# Side-chain replacements in a minibinder against LppE

The target is the mycobacterial lipoprotein LppE: MRGAALWLPTAMAVVAASACSTPPSALGTRTAEVRIADGSAERFPVICNQYEWQWIIETPESDPGFTAIVNTGETVTAELVHLRGVDGFSGTFGRDVVGEGTARVDNGVFHISGTAFGGTEDDPAAMLDREFRISTDC

The starting design is a 74-residue minibinder: SRFKAQVKFMAALKKAKDTANDKGASEKAFRKAVQEAQSAKDEYDKSKSADDPKLYKFTLSFGDVSVTFSFYLN

Predicted complex (target, then binder):
């Protein structure tokens, strides 16, 4: 009584994974964590360039992102921080000109913190000071 | 450069804000600080590229005098 029909589903799930090469990671770069005031830490890719004792630390994307400049001469000093749309804040620190900032390097990690003057997305009609903290393993 | 121009503009805005809040400041001092901020803004605007940035409007008041700066931070 009744032979079974052999249905061979030829489901060739050919995942041509060998044809799906990911591009080389342009993110062989390091990362930074940035915190504005008591907000959540945000993580960014960064490119760190050194010329003599000056380090320029920048996010590839401008907004959201940041630029920081640190000198590592006789003392480690924060020279400049521009924050652009980080946790809804955009602001500026420039040593001896606007805001406040310090930098240190511990075990190859840059720590840059201070106060920047700028504005927030929530109230762009008001300008204020906000604390920032940046750390990166350049 | 753009970074230096932005630092100068933000510093000038901060000075104008501080002058507006200084009970010992004169209207003349406030107007001078505002003029310096306007000059720094003009220099900053030369270097700025528009890239879907956010518009900021910052209003300062000294007595009956009110000044509004409109600018992008990028």
């Amino acid at each position: 009584m009744r032979g079974a029909a052999l249905w061979l589903p030829t489901a060739m799930a050919v995942v041509a994974a060998s044809a799906c090469s990911t591009p080389p990671s342009a993110l062989g770069t390091r990362t930074a964590e940035v915190r504005i005031a008591d907000g959540s830490a945000e993580r960014f890719p960064v490119i760190c360039n050194q010329y003599e004792w000056q380090w320029i630390i920048e996010t590839p994307e401008s907004d959201p992102g940041f630029t920081a400049i640190v000198n590592t001469g006789e003392t480690v000093t924060a020279e400049l921080v521009h924050l652009r749309g980080v946790d809804g804040f955009s602001g500026t620190f420039g040593r001896d000109v606007v805001g406040e900032g310090t930098a240190r390097v511990d075990n190859g990690v840059f720590h840059i913190s201070g106060t920047a003057f700028g504005g927030t997305e929530d109230d762009p009609a008001a300008m204020l000071d906000r604390e920032f903290r940046i750390s990166t393993d350049c | 450069s753009r970074f230096k121009a932005q630092v100068k503009f933000m510093a000038a805005l901060k000075k104008a804000k501080d002058t507006a809040n200084d009970k010992g400041a004169s209207e003349k001092a406030f107007r001078k600080a505002v003029q310096e901020a306007q000059s720094a803004k003009d220099e900053y605007d030369k270097s700025k590229s528009a890239d879907d940035p956010k518009l900021y409007k910052f209003t300062l008041s000294f007595g009956d005098v009110s000044v509004t700066f409109s600018f992008y931070l990028n």

The site spans several target strands, which carry L80, H82, S90, T92, F117 and D129, and the loops bearing D63, V97, V98 and E121 through M127. The binder meets it with its first helix, two strands and nearby loops. All structures here are predicted, and each effect on binding is judged from a computer model's rating of the interface, not from measurement. Every mutant is made from the running best and compared with it.

## K57R

Binder K57, on the first strand, grazes target P124, A125 and A126. With arginine there, predicted affinity is essentially unchanged, and the replacement is not kept. R57 still brushes P124 and A125, so one long, positive side chain seems to serve as well as the other.

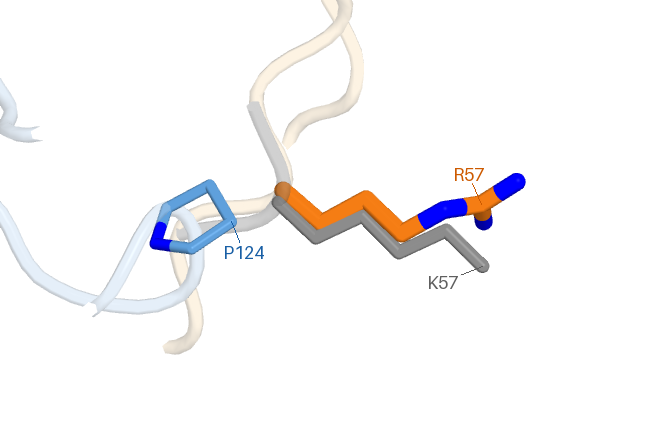
K57R beside target P124, with the old side chain gray, the new one orange and target residues blue, as in all close-ups. Each close-up shows one of several predicted models, with close polar atoms joined by dashes; only those that persist from model to model count as bonds in the text.

## V7F, K14L and N74E

In the first helix, V7 rests against target T92, G94 and V97, while K14 lies on target F117 and forms a salt bridge with D129. The binder's terminal N74 skims target R84. This mutant is predicted to diminish binding greatly and is discarded. It cannot be placed reliably on the target. Phenylalanine may crowd position 7, and leucine cannot form the salt bridge, but these effects are not separable.

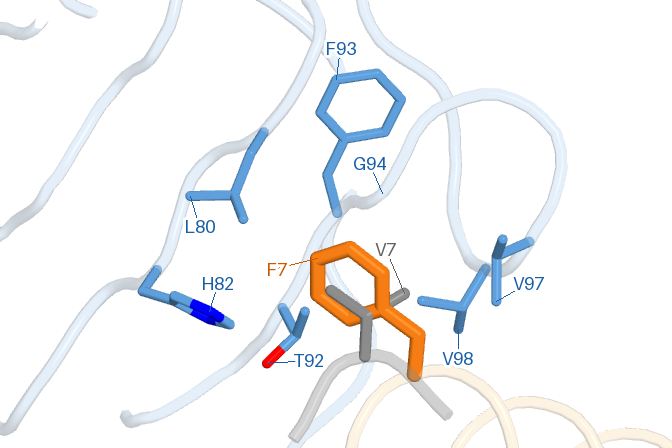
V7F among target L80, H82, T92, F93, G94, V97 and V98.

## Q6I

Binder Q6 leans on target H82 and hydrogen-bonds to T92. Isoleucine is predicted to boost binding, and this mutant becomes the running best. I6 keeps the H82 contact without the hydrogen bond. Elsewhere, the backbone of binder L73 gains a hydrogen bond to H82, and V7 loses its packing on T92. The glutamine's bond appears dispensable, and the benefit may come from slightly different seating.

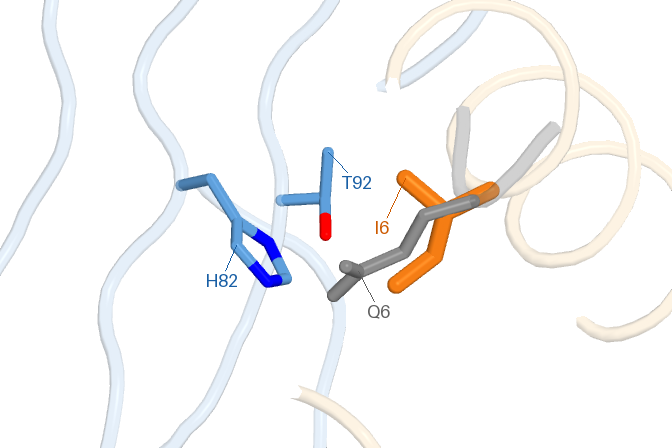
Q6I with target H82 and T92.

## A11I

The methyl group of binder A11 sits against target V97 and V98. Predicted affinity is much lower with isoleucine, so alanine stays. No dependable bound arrangement emerges. Although the neighbors are hydrophobic, the helix probably approaches them too closely to admit a larger, branched side chain.

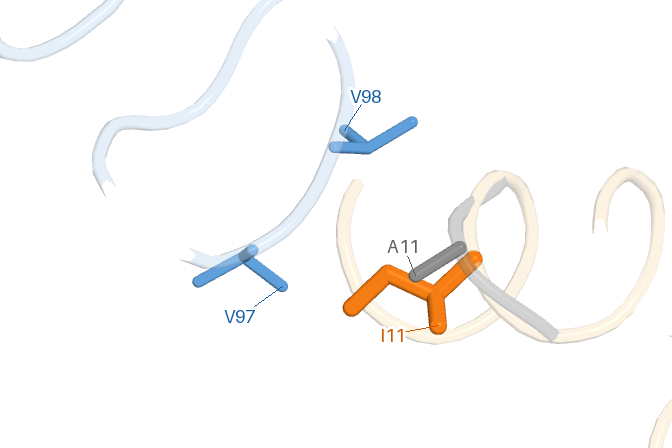
A11I facing target V97 and V98.

## V7L, M10D and K14F

Binder V7 contacts target G94 and V97, M10 nestles among V98, F117 and M127, and K14 pairs with D129 across F117. The mutant is far inferior by the score and is dropped. Its placement is too uncertain to read contacts from. Burying an aspartate in a hydrophobic patch is likely costly, though the other replacements may also contribute.

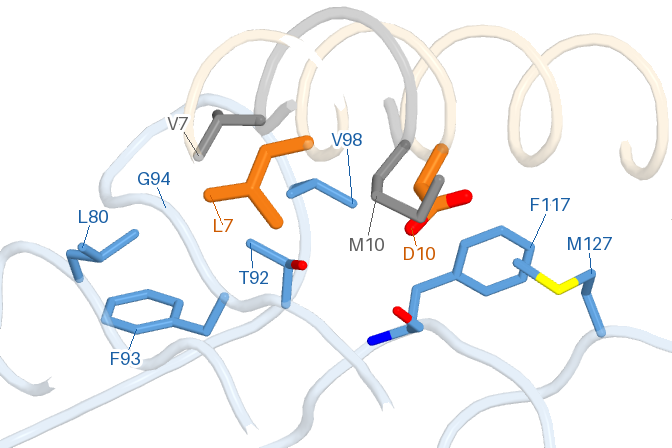
M10D and V7L, laid onto the earlier design's pose, with target L80, T92, F93, G94, V98, F117 and M127.

## K14M, K54R and Y72K

Alongside K14 and its bridge to target D129, this mutant alters two binder loop residues: K54, which forms salt bridges with target D63 and E121, and Y72, which has no lasting target contact. Predicted affinity decreases sharply, and the running best stands. R54 preserves the lysine's bridges, and K72 remains unengaged. M14 still covers F117 but cannot pair with D129, making that lost charge the likeliest cause.

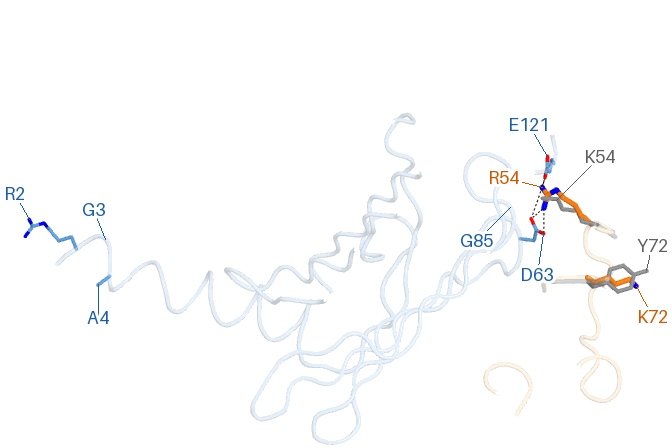
K54R and Y72K with target R2, G3, A4, D63, G85 and E121.

## K54T, K57T and D64S

Binder K54 bridges to target D63 and E121, K57 grazes the P124 loop, and D64 makes no persistent contact. Predicted affinity increases, and all three replacements are carried forward. T54 gives up the salt bridges and only brushes E121 and P124, while S64 stays off the interface. T57 forms a backbone-to-backbone hydrogen bond with P124. Threonine favors strand conformations and may help align the backbone, but no replacement can be credited individually.

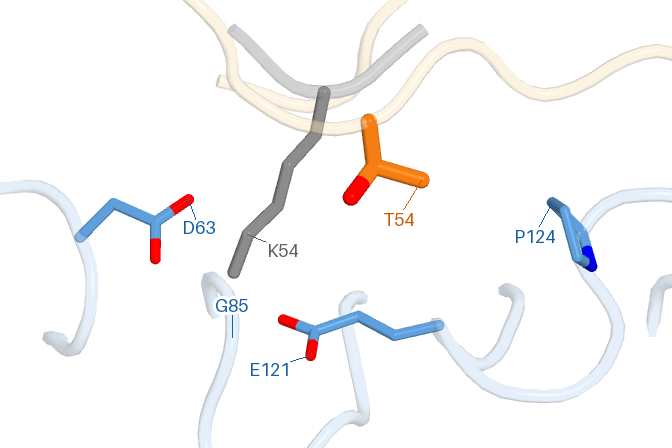
K54T near target D63, G85, E121 and P124.

## V7L, Y56D and F58K

Binder V7 touches target G94 and V97. On the first strand, Y56 lies against target G119, T120 and P124, and F58 against A126 and M127. Together the replacements are predicted to diminish binding severely, and none is retained. The binder shifts: L7 meets L80, D56 scarcely reaches P124, and K58 touches M127 and hydrogen-bonds to the P124 backbone. Binder M10 loses V98 and M127, and A11 loses V98. A new salt bridge from binder R2 to target E58 apparently cannot offset the lost aromatic and helix packing.

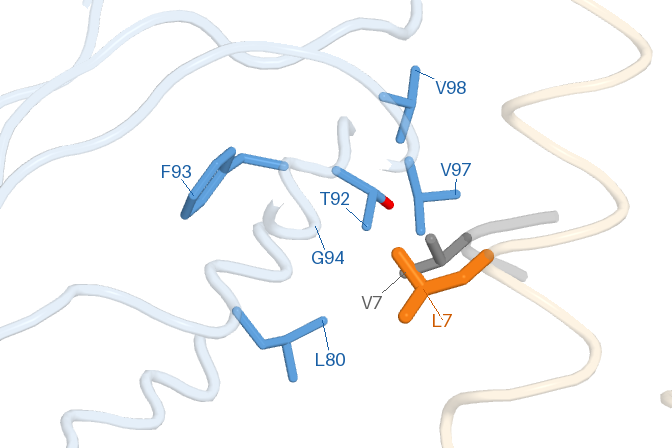
V7L among target L80, T92, F93, G94, V97 and V98.

## S39K

Binder S39 lies in the second helix, out of steady contact with the target. Lysine leaves predicted affinity about level and is not adopted. It finds no partner either, as expected away from the interface.

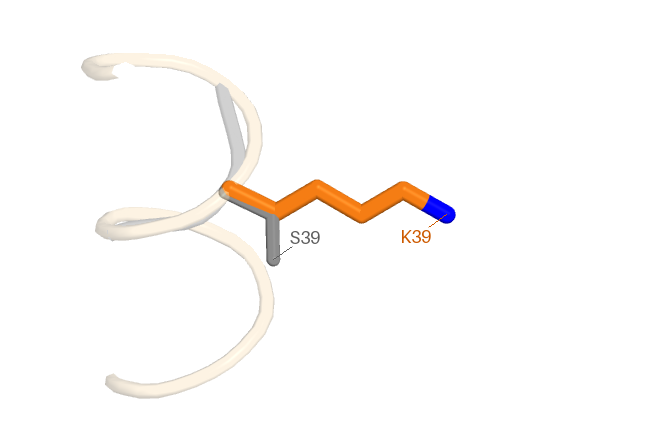
S39K, with no target residue close enough to draw.

## K8R

K8 belongs to the binder's first helix but has no stable target contact. The arginine mutant is comparable by the score, so lysine remains. R8 is equally unengaged and conserves the charge, which probably explains the indifference.

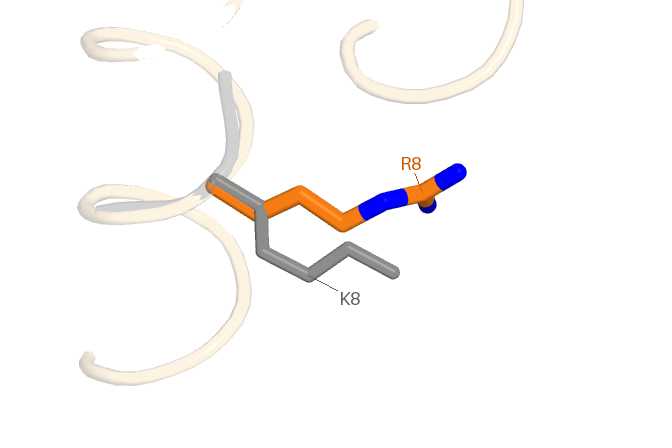
K8R, with no target residue within drawing range.

## D52S

Binder D52 places its negative charge close to target D63, another acid. Predicted affinity is higher with serine, giving a new running best. S52 only grazes D63, so relief of repulsion is the natural inference. Binder T54 now packs against target E121 and Y56 against S90, and the backbone hydrogen bond to H82 passes from binder L73 to N74.

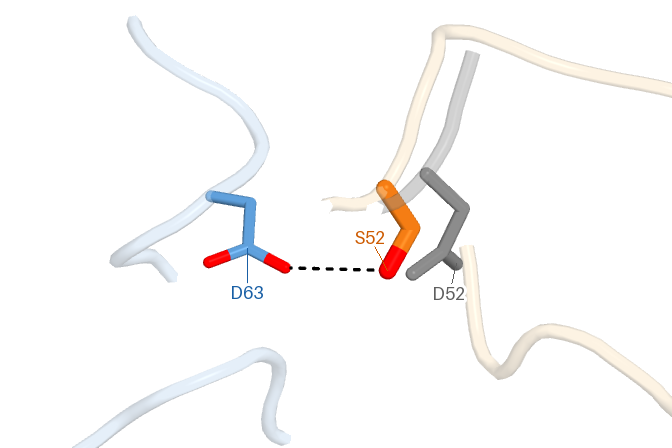
D52S next to target D63.

## I6A, T54I and V67K

In the running best, I6 only brushes target H82 and T92, T54 rests on E121, and V67, on the second strand, has no steady partner. The combination makes little difference to predicted affinity and is set aside. A6 and I54 keep much the same contacts, and K67 makes none that persist. Binder L73 gains target G118, while P53 loses D63 and Y56 loses S90. These positions appear tolerant, although opposing effects could cancel.

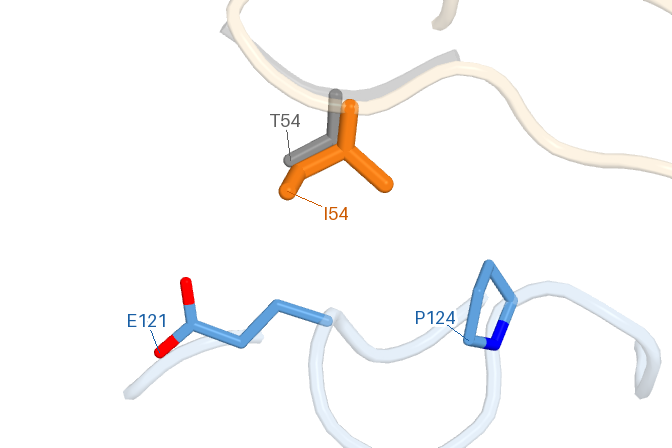
T54I with target E121 and P124.

## K14V, F71M and N74D

Binder K14 engages target F117 and D129, F71 packs against M127, and N74 hydrogen-bonds through its backbone to H82. Predicted affinity is far lower, and the mutant is abandoned. V14 retains F117 without the salt bridge, M71 leaves M127, and binder M10 loses M127 too. D74 adds a backbone hydrogen bond to target R84. That peripheral gain seems small beside the lost charge pair and the looser packing around M127.

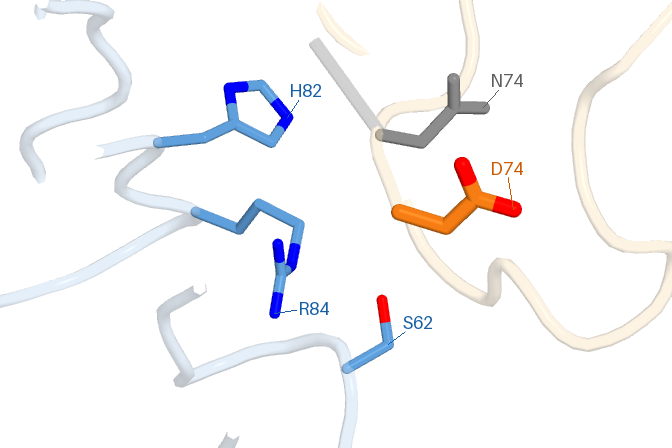
N74D near target S62, H82 and R84.

## L13A, K14I and T57M

Binder L13 skims target F117 and M127, K14 bridges to D129, and T57 bonds to the P124 backbone. By the score this mutant is markedly inferior, leaving the running best in place. A13 falls out of contact, while M57 keeps the backbone bond and adds packing on A125. I14 touches F117 but cannot bridge to D129, and binder K17 slips off F117. The missing lysine is again a plausible cause, though not an isolated one.

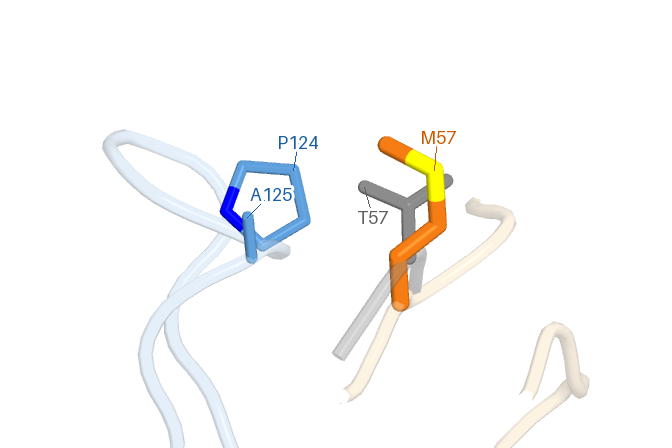
T57M beside target P124 and A125.

## R2E

R2, near the binder's amino terminus, holds no steady contact. Reversing its charge has no appreciable effect on predicted affinity, and arginine is kept. E2 lies near the like-charged target E58, and binder Y56 loses its hydrogen bond to S90, among other small rearrangements. The contacts do not explain why this costs so little.

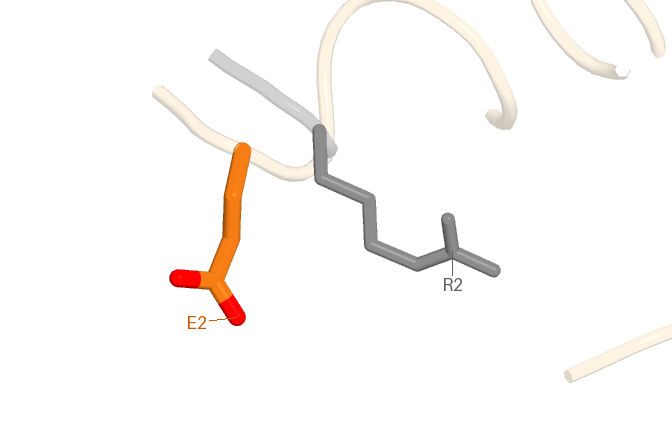
R2E, with no target residue near enough to draw.

## A11K, K17R and T54S

Binder A11 fits against target V97 and V98, K17 lies on F117 and hydrogen-bonds to the M127 backbone, and T54 touches E121. Predicted affinity decreases steeply, so the replacements are not carried forward. R17 keeps the lysine's contacts and adds M127 packing and a D129 salt bridge, while S54 merely brushes D63. K11 loses V98, and binder M10 and F71 both lose M127. Given the result of A11I alone, excess bulk at position 11 is the leading suspect.

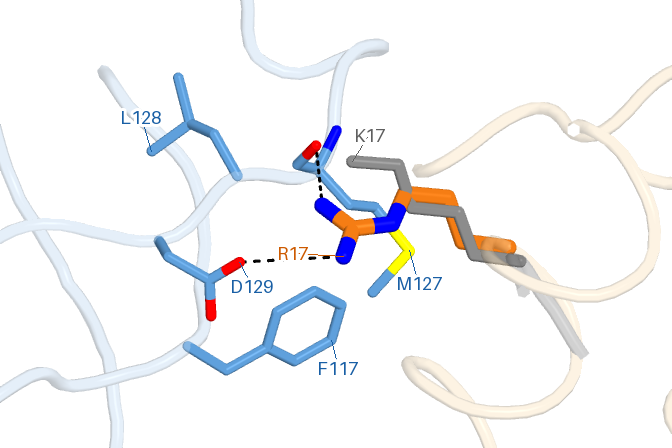
K17R with target F117, M127, L128 and D129.

## The overall best design

The best design carries Q6I, D52S, K54T, K57T and D64S. Its interface is modelled with confidence, and its predicted affinity is much higher than that of the start.

Its sequence is: SRFKAIVKFMAALKKAKDTANDKGASEKAFRKAVQEAQSAKDEYDKSKSADSPTLYTFTLSFGSVSVTFSFYLN

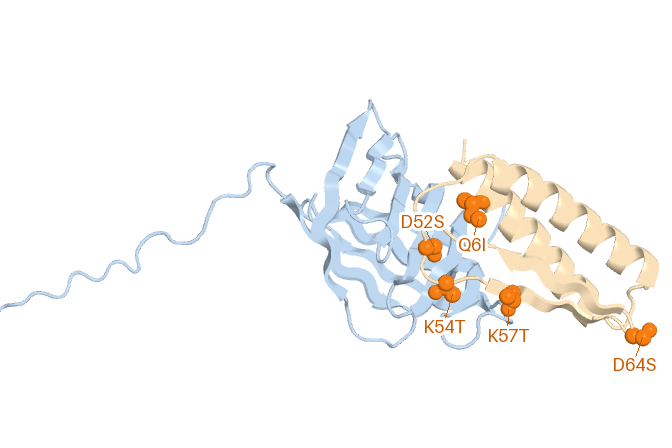
The final complex, with the target pale blue, the binder pale orange and side chains that differ from the start as orange spheres.

## What LppE wants from a binder

The predictions favor a closely fitted hydrophobic face on the first helix: F3 against target T67, L80 and H82, a compact V7 against G94 and V97, M10 among V98, F117 and M127, and a small A11 against the two valines. K14 and K17 border this face on target F117, with K14 pairing with D129. Every mutant lacking K14 scores far worse, although each also carries other replacements.

On the binder's strands, the favored arrangement has aromatic Y56, F58 and F71 covering the target loop from G119 to M127, while the backbones of T57 and T59 hydrogen-bond to target P124 and A125. The gains arise at the margins, with isoleucine at position 6, an uncharged residue at 52 and, as a group, T54, T57 and S64.

The predictions argue most directly against bulk at binder position 11 and an acid at 52, facing target D63. Evidence from combined replacements also discourages enlarging V7, putting a charge at position 10, removing the charge at 14 or giving up the aromatic side chains.